Target: the bacterial tRNA (N6-threonylcarbamoyladenosine(37)-N6)-methyltransferase TrmO.

Target sequence: MIKFSEIGKAMTEFESVDGVPLQGYGISDSRGTIVLFDDYAEGLQDIEGFSHLYLLFHLHRSNNHSLKVKPFLDTQERGVFATRSPRRPNPLGLTIVQLERREGNVLHVRGLDLLNGTPIIDIKPYIQAFDNVQGTRDGWYLQGMNPHQTLSDERFK

Starting nanobody, numbered sequentially rather than by an antibody scheme: EVQLVESGGGLVQPGRSLTLSCAASGFTISSYDVGWYRQAPGKQRELVAAIVSGGTRYADSVKGRFTISRDNAKNSIYLQMNSLRPEDTALYYCAIAPIMRSRGVYDGDLVYWGQGTQVTVSS

Predicted complex (target, then binder):
């Protein structure tokens, strides 16, 4: 058995309300905060030296799983590990945010588009010397895409 | 009030054409990936066509016959359906999901659906 503890929460303007679409959501670098519980705040020592951080977070709205899923707006079933779907054996997500500043147990970040109150499991620095992978392929994600429409998506820069 | 309203369905003969419209009010569709789904009686809802970041997607059964388009100025989504067949008979829904990096981790949970418009293709 593998267990994890929530160490904090993502605080954003993004609320999911039944029957109401999320508003204001085309912003490529939405701002928010990562608020650590006081018991973990000491672990943020030296965090300000990094511009980008990985967030490992809990997909707390997931209530089922499958090894094959059909992502929304996709015509084909995919293996779940070739997707970012929450309907996976361990409902964990991974994203990268830009750190703007720290105030105590609070990290002010850009590129945070998680739902408000999303549990944070872990934080790790992005380190270019180790993590910068070049010459990649995006598999099914970009297949069939119009090249003029796929060259730049501000949300991924 | 936030609404997503389909129109343009009806009864048509095989081989004819229909244009479905989906008008959004109370929010701006330019911030969303968009699509058309359909559900025939006794079947699961299936994707017909989508405009996602960087391109369009079509179900194999409709490629070459259907065209999805979007008019951000009119806050509307369209589905042009040509050469209609009886198997295209279904309740057609427009659907939107926010354009966001983390949308995939919420999958279908952030989808907003219209009420649907019926298309019946019959002699």
């Amino acid at each position: 058995m593998i267990k994890f503890s929530e160490i904090g929460k993502a605080m954003t303007e993004f609320e999911s309300v039944d029957g109401v679409p999320l508003q204001g959501y085309g912003i490529s670098d939405s701002r928010g905060t990562i608020v650590l519980f006081d018991d973990y705040a000491e672990g943020l020592q030296d965090i300000e030296g990094f511009s980008h951080l990985y967030l490992l977070f809990h997909l707390h709205r997931s209530n089922n799983h499958s090894l094959k899923v059909k992502p929304f707006l996709d015509t084909q079933e995919r293996g779940v590990f070739a997707t970012r779907s929450p309907r996976r054996p361990n409902p964990l997500g991974l994203t990268i945010v830009q750190l703007e500043r720290r105030e105590g147990n609070v990290l002010h970040v850009r590129g945070l588009d998680l739902l408000n109150g999303t549990p944070i499991i872990d934080i790790k620095p992005y380190i270019q010397a180790f993590d910068n992978v070049q010459g990649t392929r995006d598999g099914w994600y970009l297949q069939g895409m119009n090249p003029h429409q796929t060259l730049s998506d501000e949300r991924f820069k | 009030e936030v609404q997503l309203v389909e129109s343009g369905g009806g009864l048509v003969q095989p081989g004819r054409s229909l244009t479905l419209s989906c008008a959004a009010s109370g929010f701006t569709i330019s911030s969303y990936d968009v699509g058309w789904y359909r559900q025939a009686p006794g079947k699961q809802r299936e994707l017909v066509a989508a405009i996602v970041s960087g391109g369009t997607r079509y179900a194999d059964s409709v490629k070459g016959r259907f065209t999805i388009s979007r008019d951000n100025a009119k806050n509307s989504i369209y589905l042009q359906m040509n050469s209609l067949r009886p198997e295209d008979t279904a309740l057609y829904y427009c659907a939107i999901a926010p354009i966001m990096r983390s949308r995939g981790v919420y999958d279908g949970d952030l989808v907003y659906w219209g009420q649907g418009t019926q298309v019946t293709v019959s002699s």

All structures were computer models of the complex, and all binding outcomes were predicted from them, not measured.

## Mutant 1: G26Q

Swapped into the starting design, G26Q left predicted binding about the same. This CDR1 position only grazed target Q23 as either glycine or glutamine, so the added amide apparently found no partner. The starting design remained the current lead.

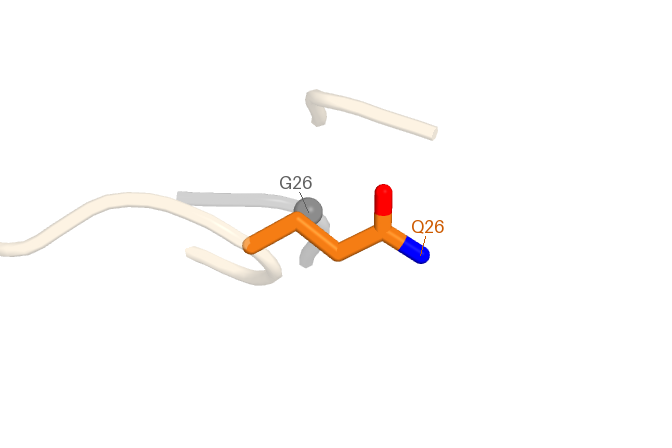
G26Q, with the old residue gray and the new orange; target residues, blue in close-ups, are too distant to appear here. In every panel, a dashed line is a polar contact in that particular model; only those that persist from model to model count as bonds in the text.

## Mutant 2: M100K

Tried M100K; binding dropped, per model. In CDR3, M100 had rested against target D113 and made a backbone hydrogen bond to target R155. Lysine held no steady contact despite the nearby acid. The pose shifted, binder R101 and S102 lost their backbone hydrogen bonds to target D113, and binder D107 lost its salt bridge to target R87. The cost seemed to lie in unsettling this loop arrangement.

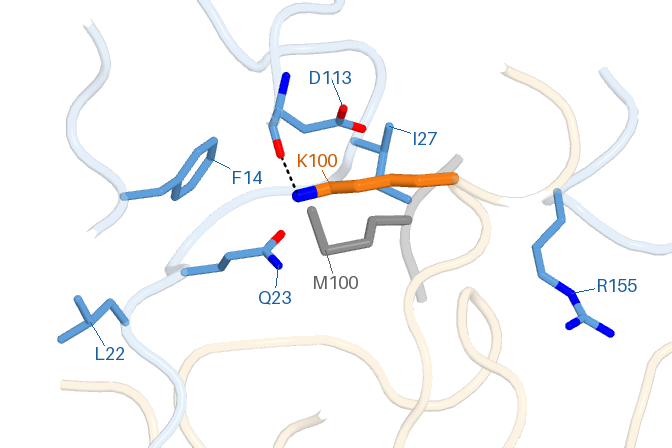
M100K with target F14, L22, D113 and R155.

## Mutant 3: M100R, Y106S

With M100R and Y106S in CDR3, the binder was predicted to underperform the current lead. R100 only brushed target D29 and D113. Y106 had lain against target L114 and L115, hydrogen-bonding to the L115 backbone and T118; the much shorter serine met target P86 instead. The pose moved, and neither change could be blamed alone.

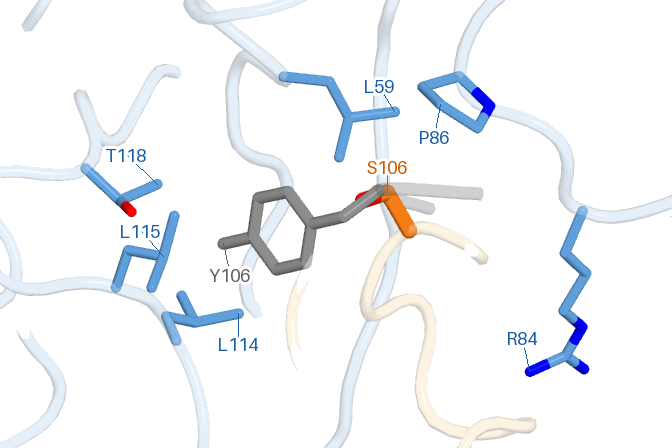
Y106S with target P86, L114, L115 and T118.

## Mutant 4: M100E, S102N, G104Q, D107F

For the M100E, S102N, G104Q and D107F mutant, modelled binding probably deteriorated. In a shifted pose, CDR3 residue E100 met target Y141, N102 retained a hydrogen bond to target D113, and Q104 leaned on target R84. D107 had bonded to the target's F72 backbone and R87, polar interactions a phenyl ring cannot replace, and F107 found no stable partner.

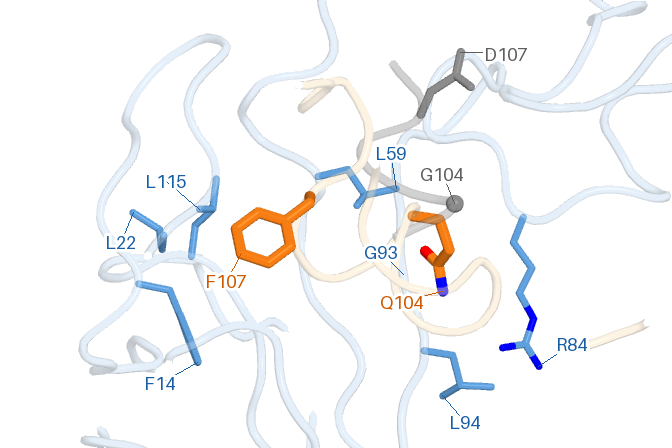
D107F and G104Q with target L22, L59, R84 and L115, the old binder overlaid on the new pose.

## Mutant 5: R103Y, G104D

Predicted binding by the R103Y and G104D mutant surpassed that of the current lead. In CDR3, R103 had lacked a steady partner, whereas tyrosine settled against the target's nonpolar F57, L59, P86 and L114. G104 had only skimmed the surface; D104 made two hydrogen bonds to the target's R84 backbone and another to Y141. A ring covering a hydrophobic patch and an adjacent polar anchor plausibly both helped. Both changes were carried forward.

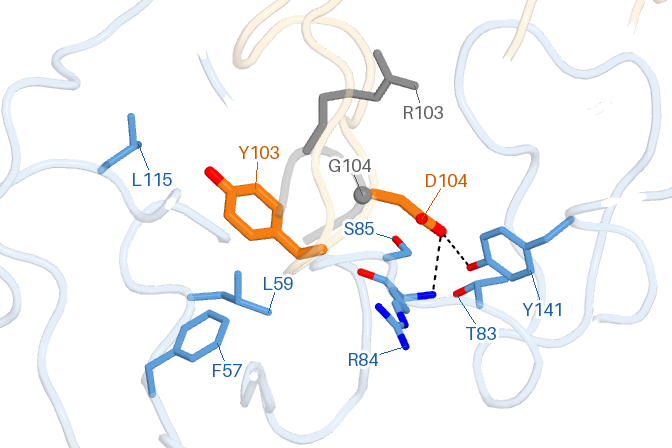
R103Y and G104D with target F57, L59, R84 and Y141.

## Mutant 6: P98I, S102R, D107R, Y112L

Judged against the current lead, the P98I, S102R, D107R and Y112L mutant had a far looser predicted hold. No reliable pose emerged, so the new contacts were unknown. Among these CDR3 residues, P98 had touched target Y25, D107 target F72, and S102 target F57, T95 and D113. Arginine may have been too large for serine's niche, but that change was not isolated.

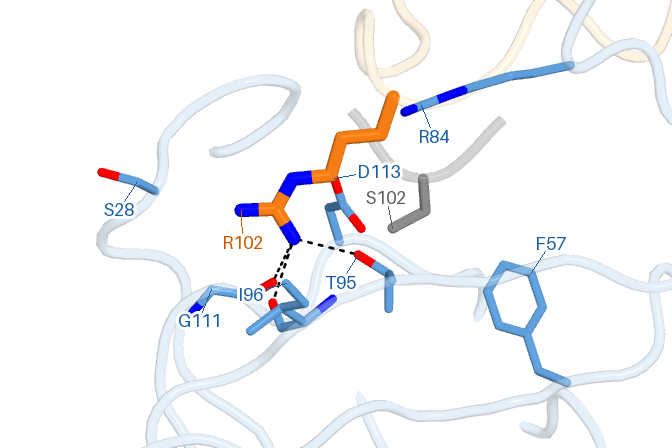
S102R with target F57, R84, T95 and D113.

## Mutant 7: D33S

Introduced into the current lead, D33S did not appreciably alter computed binding. Both side chains at this CDR1 position merely brushed target L73. Elsewhere, binder R101 gained a salt bridge to target D153 but approached the like-charged target R155, effects that may have cancelled. The change was not kept.

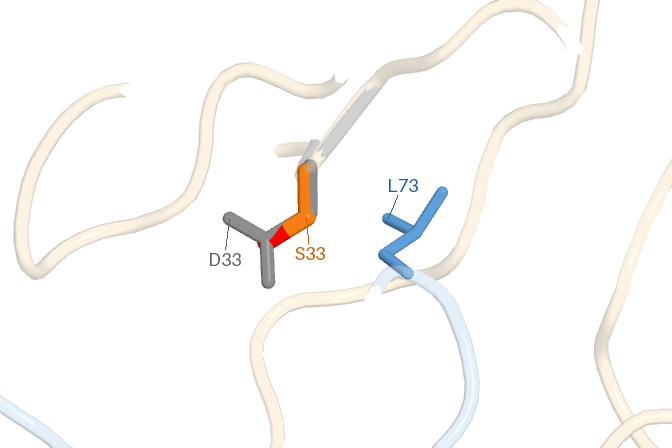
D33S beside target L73.

## Mutant 8: M100R, D104G

Tried M100R with D104G; binding fell sharply, per model. R100 formed a salt bridge with target D113, but G104 kept only the backbone-to-backbone hydrogen bond with target R84. The pose shifted, and binder Y103 left target F57, L59 and L114. Losing the aspartate's anchor and the ring's packing likely outweighed the new charge pair.

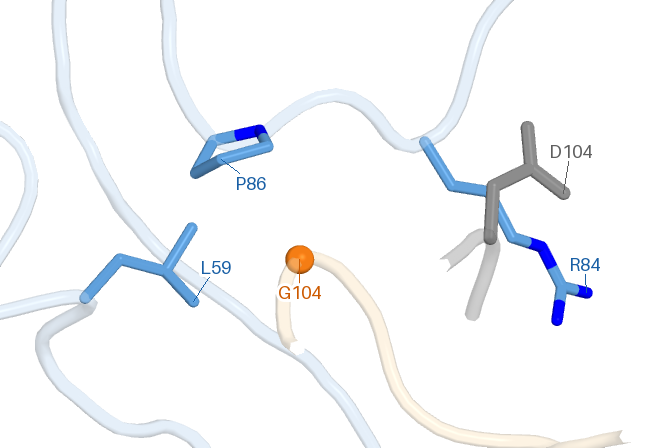
D104G with target L59, R84 and P86, the old binder overlaid on the new pose.

## Mutant 9: A50V

With A50V in place, the binder was predicted to underperform the current lead. Both residues at this CDR2 position touched target L73, but with valine, binder Y37 lost its packing against that leucine and binder R57 against target D74. The branched side chain may have crowded an already snug fit.

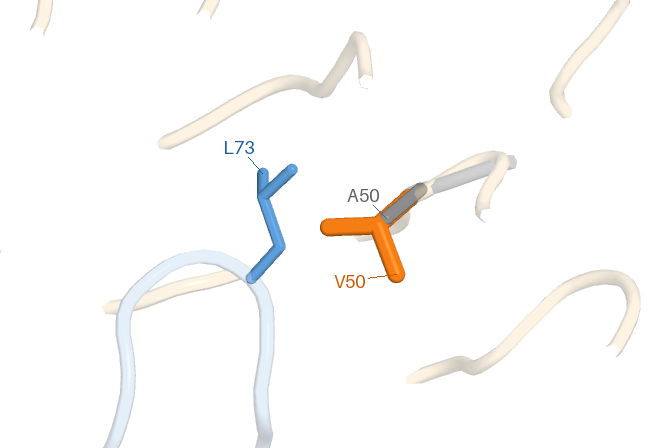
A50V beside target L73.

## Mutant 10: Y106E

For the Y106E mutant, binding was expected to improve. In the current lead, this CDR3 tyrosine lay against target P86 and R87. Glutamate preserved both contacts while adding a hydrogen bond to target S85 and a salt bridge to target R87. An acid apparently suited this positively charged spot better than a ring, and the change was carried forward.

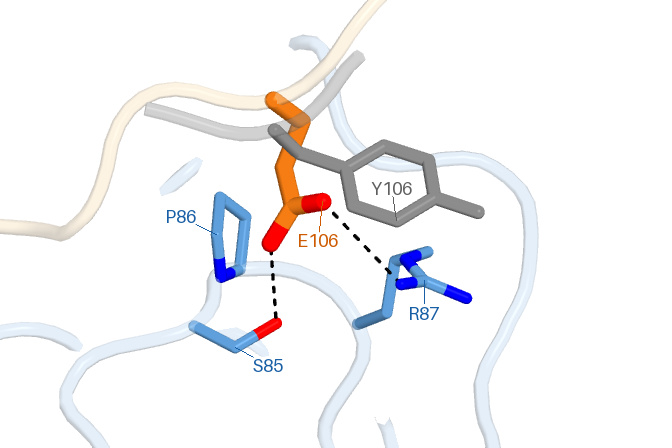
Y106E with target S85, P86 and R87.

## Mutant 11: S31G, D104G

Computed binding by the S31G and D104G mutant trailed that of the current lead. Position 31 in CDR1 made little contact either way. Glycine at 104 kept its main-chain bond to target R84 but gave up the other hydrogen bonds to target R84, S85 and Y141. As in mutant 8, the missing aspartate was the likelier cause, though it was not removed alone.

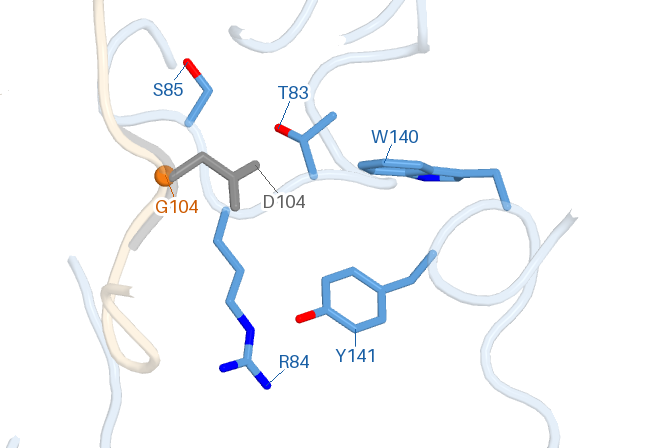
D104G with target R84, S85 and Y141.

## Mutant 12: D33N, S53L, T56D, M100K

Compared with the current lead, the D33N, S53L, T56D and M100K mutant had a firmer predicted hold. The salt bridge to target R155 passed from CDR1 position 33 to D56 in CDR2. L53 gave up serine's hydrogen bond to that arginine and nestled against target T150 and F156, while binder I51 and R70 gained contacts with target F156 and R155, respectively.

K100 now hydrogen-bonded to the target's D113 backbone. It had found no partner in mutant 2, suggesting that its effect depended on the surrounding residues. All four changes were kept, with their individual shares unresolved.

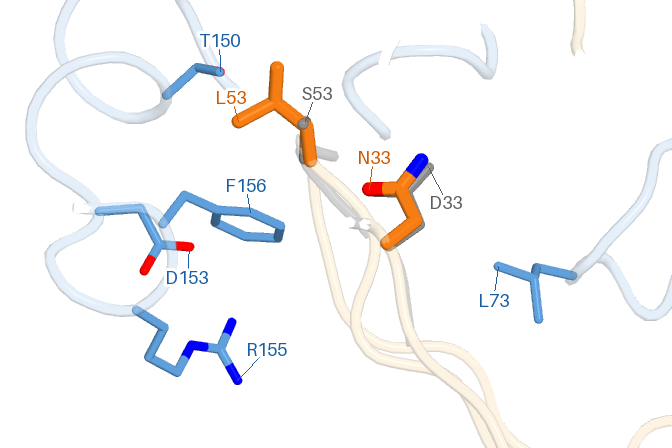
S53L and D33N with target L73, T150, R155 and F156.

## Mutant 13: L53G, D56T, K100R, V111G

Swapped into the current lead, L53G, D56T, K100R and V111G impaired modelled binding. The glycines removed packing against target T150 and F156 from CDR2, and against target F72 from CDR3. Neutral T56 could not maintain the salt bridge to target R155. R100 kept the bond to the target's D113 backbone and reached F14, apparently too little to compensate.

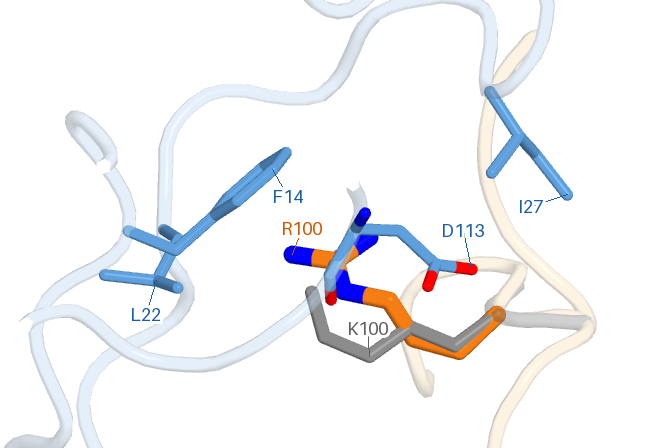
K100R with target F14, L22, I27 and D113.

## Mutant 14: S31G, D56Y, Y103E, D107L

Tried S31G, D56Y, Y103E and D107L; binding dropped steeply, per model. Y56 traded the salt bridge with target R155 for contact with target N146 and Q149. E103 abandoned the target's F57, L59 and L114 for R84, consistent with a charge being unwelcome on that nonpolar patch. L107 scarcely reached target F72, and G31 had no lasting contact. Several losses probably added up.

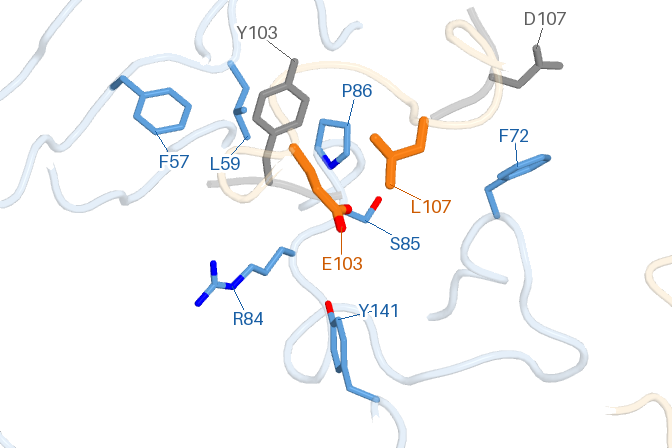
Y103E and D107L with target F57, L59, F72 and R84.

## Mutant 15: V34M, I99F, S102Y, L110W

Carrying V34M, I99F, S102Y and L110W, the binder was predicted to fall far short of the current lead. M34 in CDR1 stayed marginal. In CDR3, F99 moved from target I27 and F156 to target Q23, G24 and Y25, and W110 from target S16 and L115 to target V17 and V20. Y102 packed more widely but lost the hydrogen bond to target T95. Three bulky rings may have displaced contacts that fitted better.

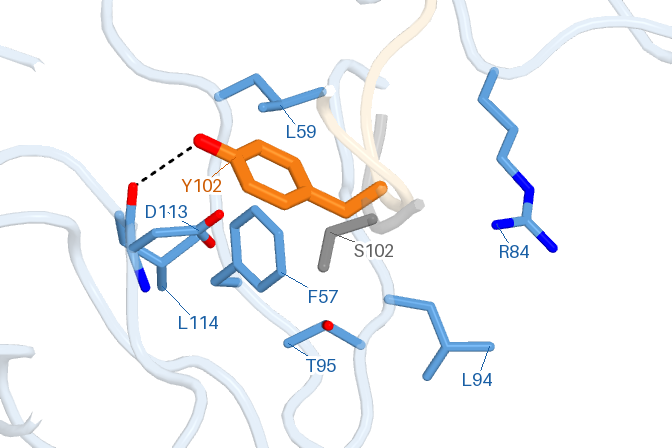
S102Y with target F57, T95, D113 and L114.

## Final design

Mutant 12 was the best overall, with far better predicted binding than the start and a confidently modelled interface. It carried D33N, S53L, T56D, M100K, R103Y, G104D and Y106E.

Final sequence: EVQLVESGGGLVQPGRSLTLSCAASGFTISSYNVGWYRQAPGKQRELVAAIVLGGDRYADSVKGRFTISRDNAKNSIYLQMNSLRPEDTALYYCAIAPIKRSYDVEDGDLVYWGQGTQVTVSS

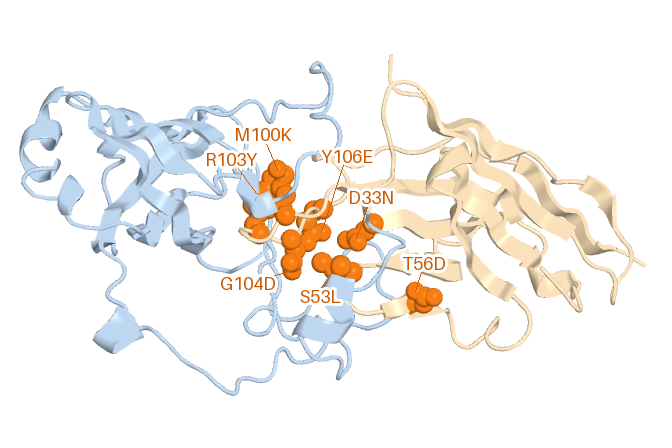
The final complex, with the target pale blue, the binder pale orange and side chains differing from the start as orange spheres.

## What the target wanted

The predictions favored a CDR3 that matched neighboring patches: an aromatic ring at 103 on target F57, L59 and L114, an aspartate at 104 bonding to target R84, S85 and Y141, and a glutamate at 106 beside target R87. Only the last was isolated as a single change. A small hydroxyl side chain at 102 fitted target T95 and D113, while lysine at 100 appeared to depend on context.

In CDR2, the favored design placed a leucine at 53 against target F156 and an acid at 56 near target R155. Binder Y37, L47, A50, V111 and W113 covered target F72 and L73, where alanine at 50 was preferred to valine.

The predictions disfavored combinations that cut binder positions 53, 104 or 111 to glycine, put a charge at 103, or crowded 99, 102 and 110 with aromatic rings.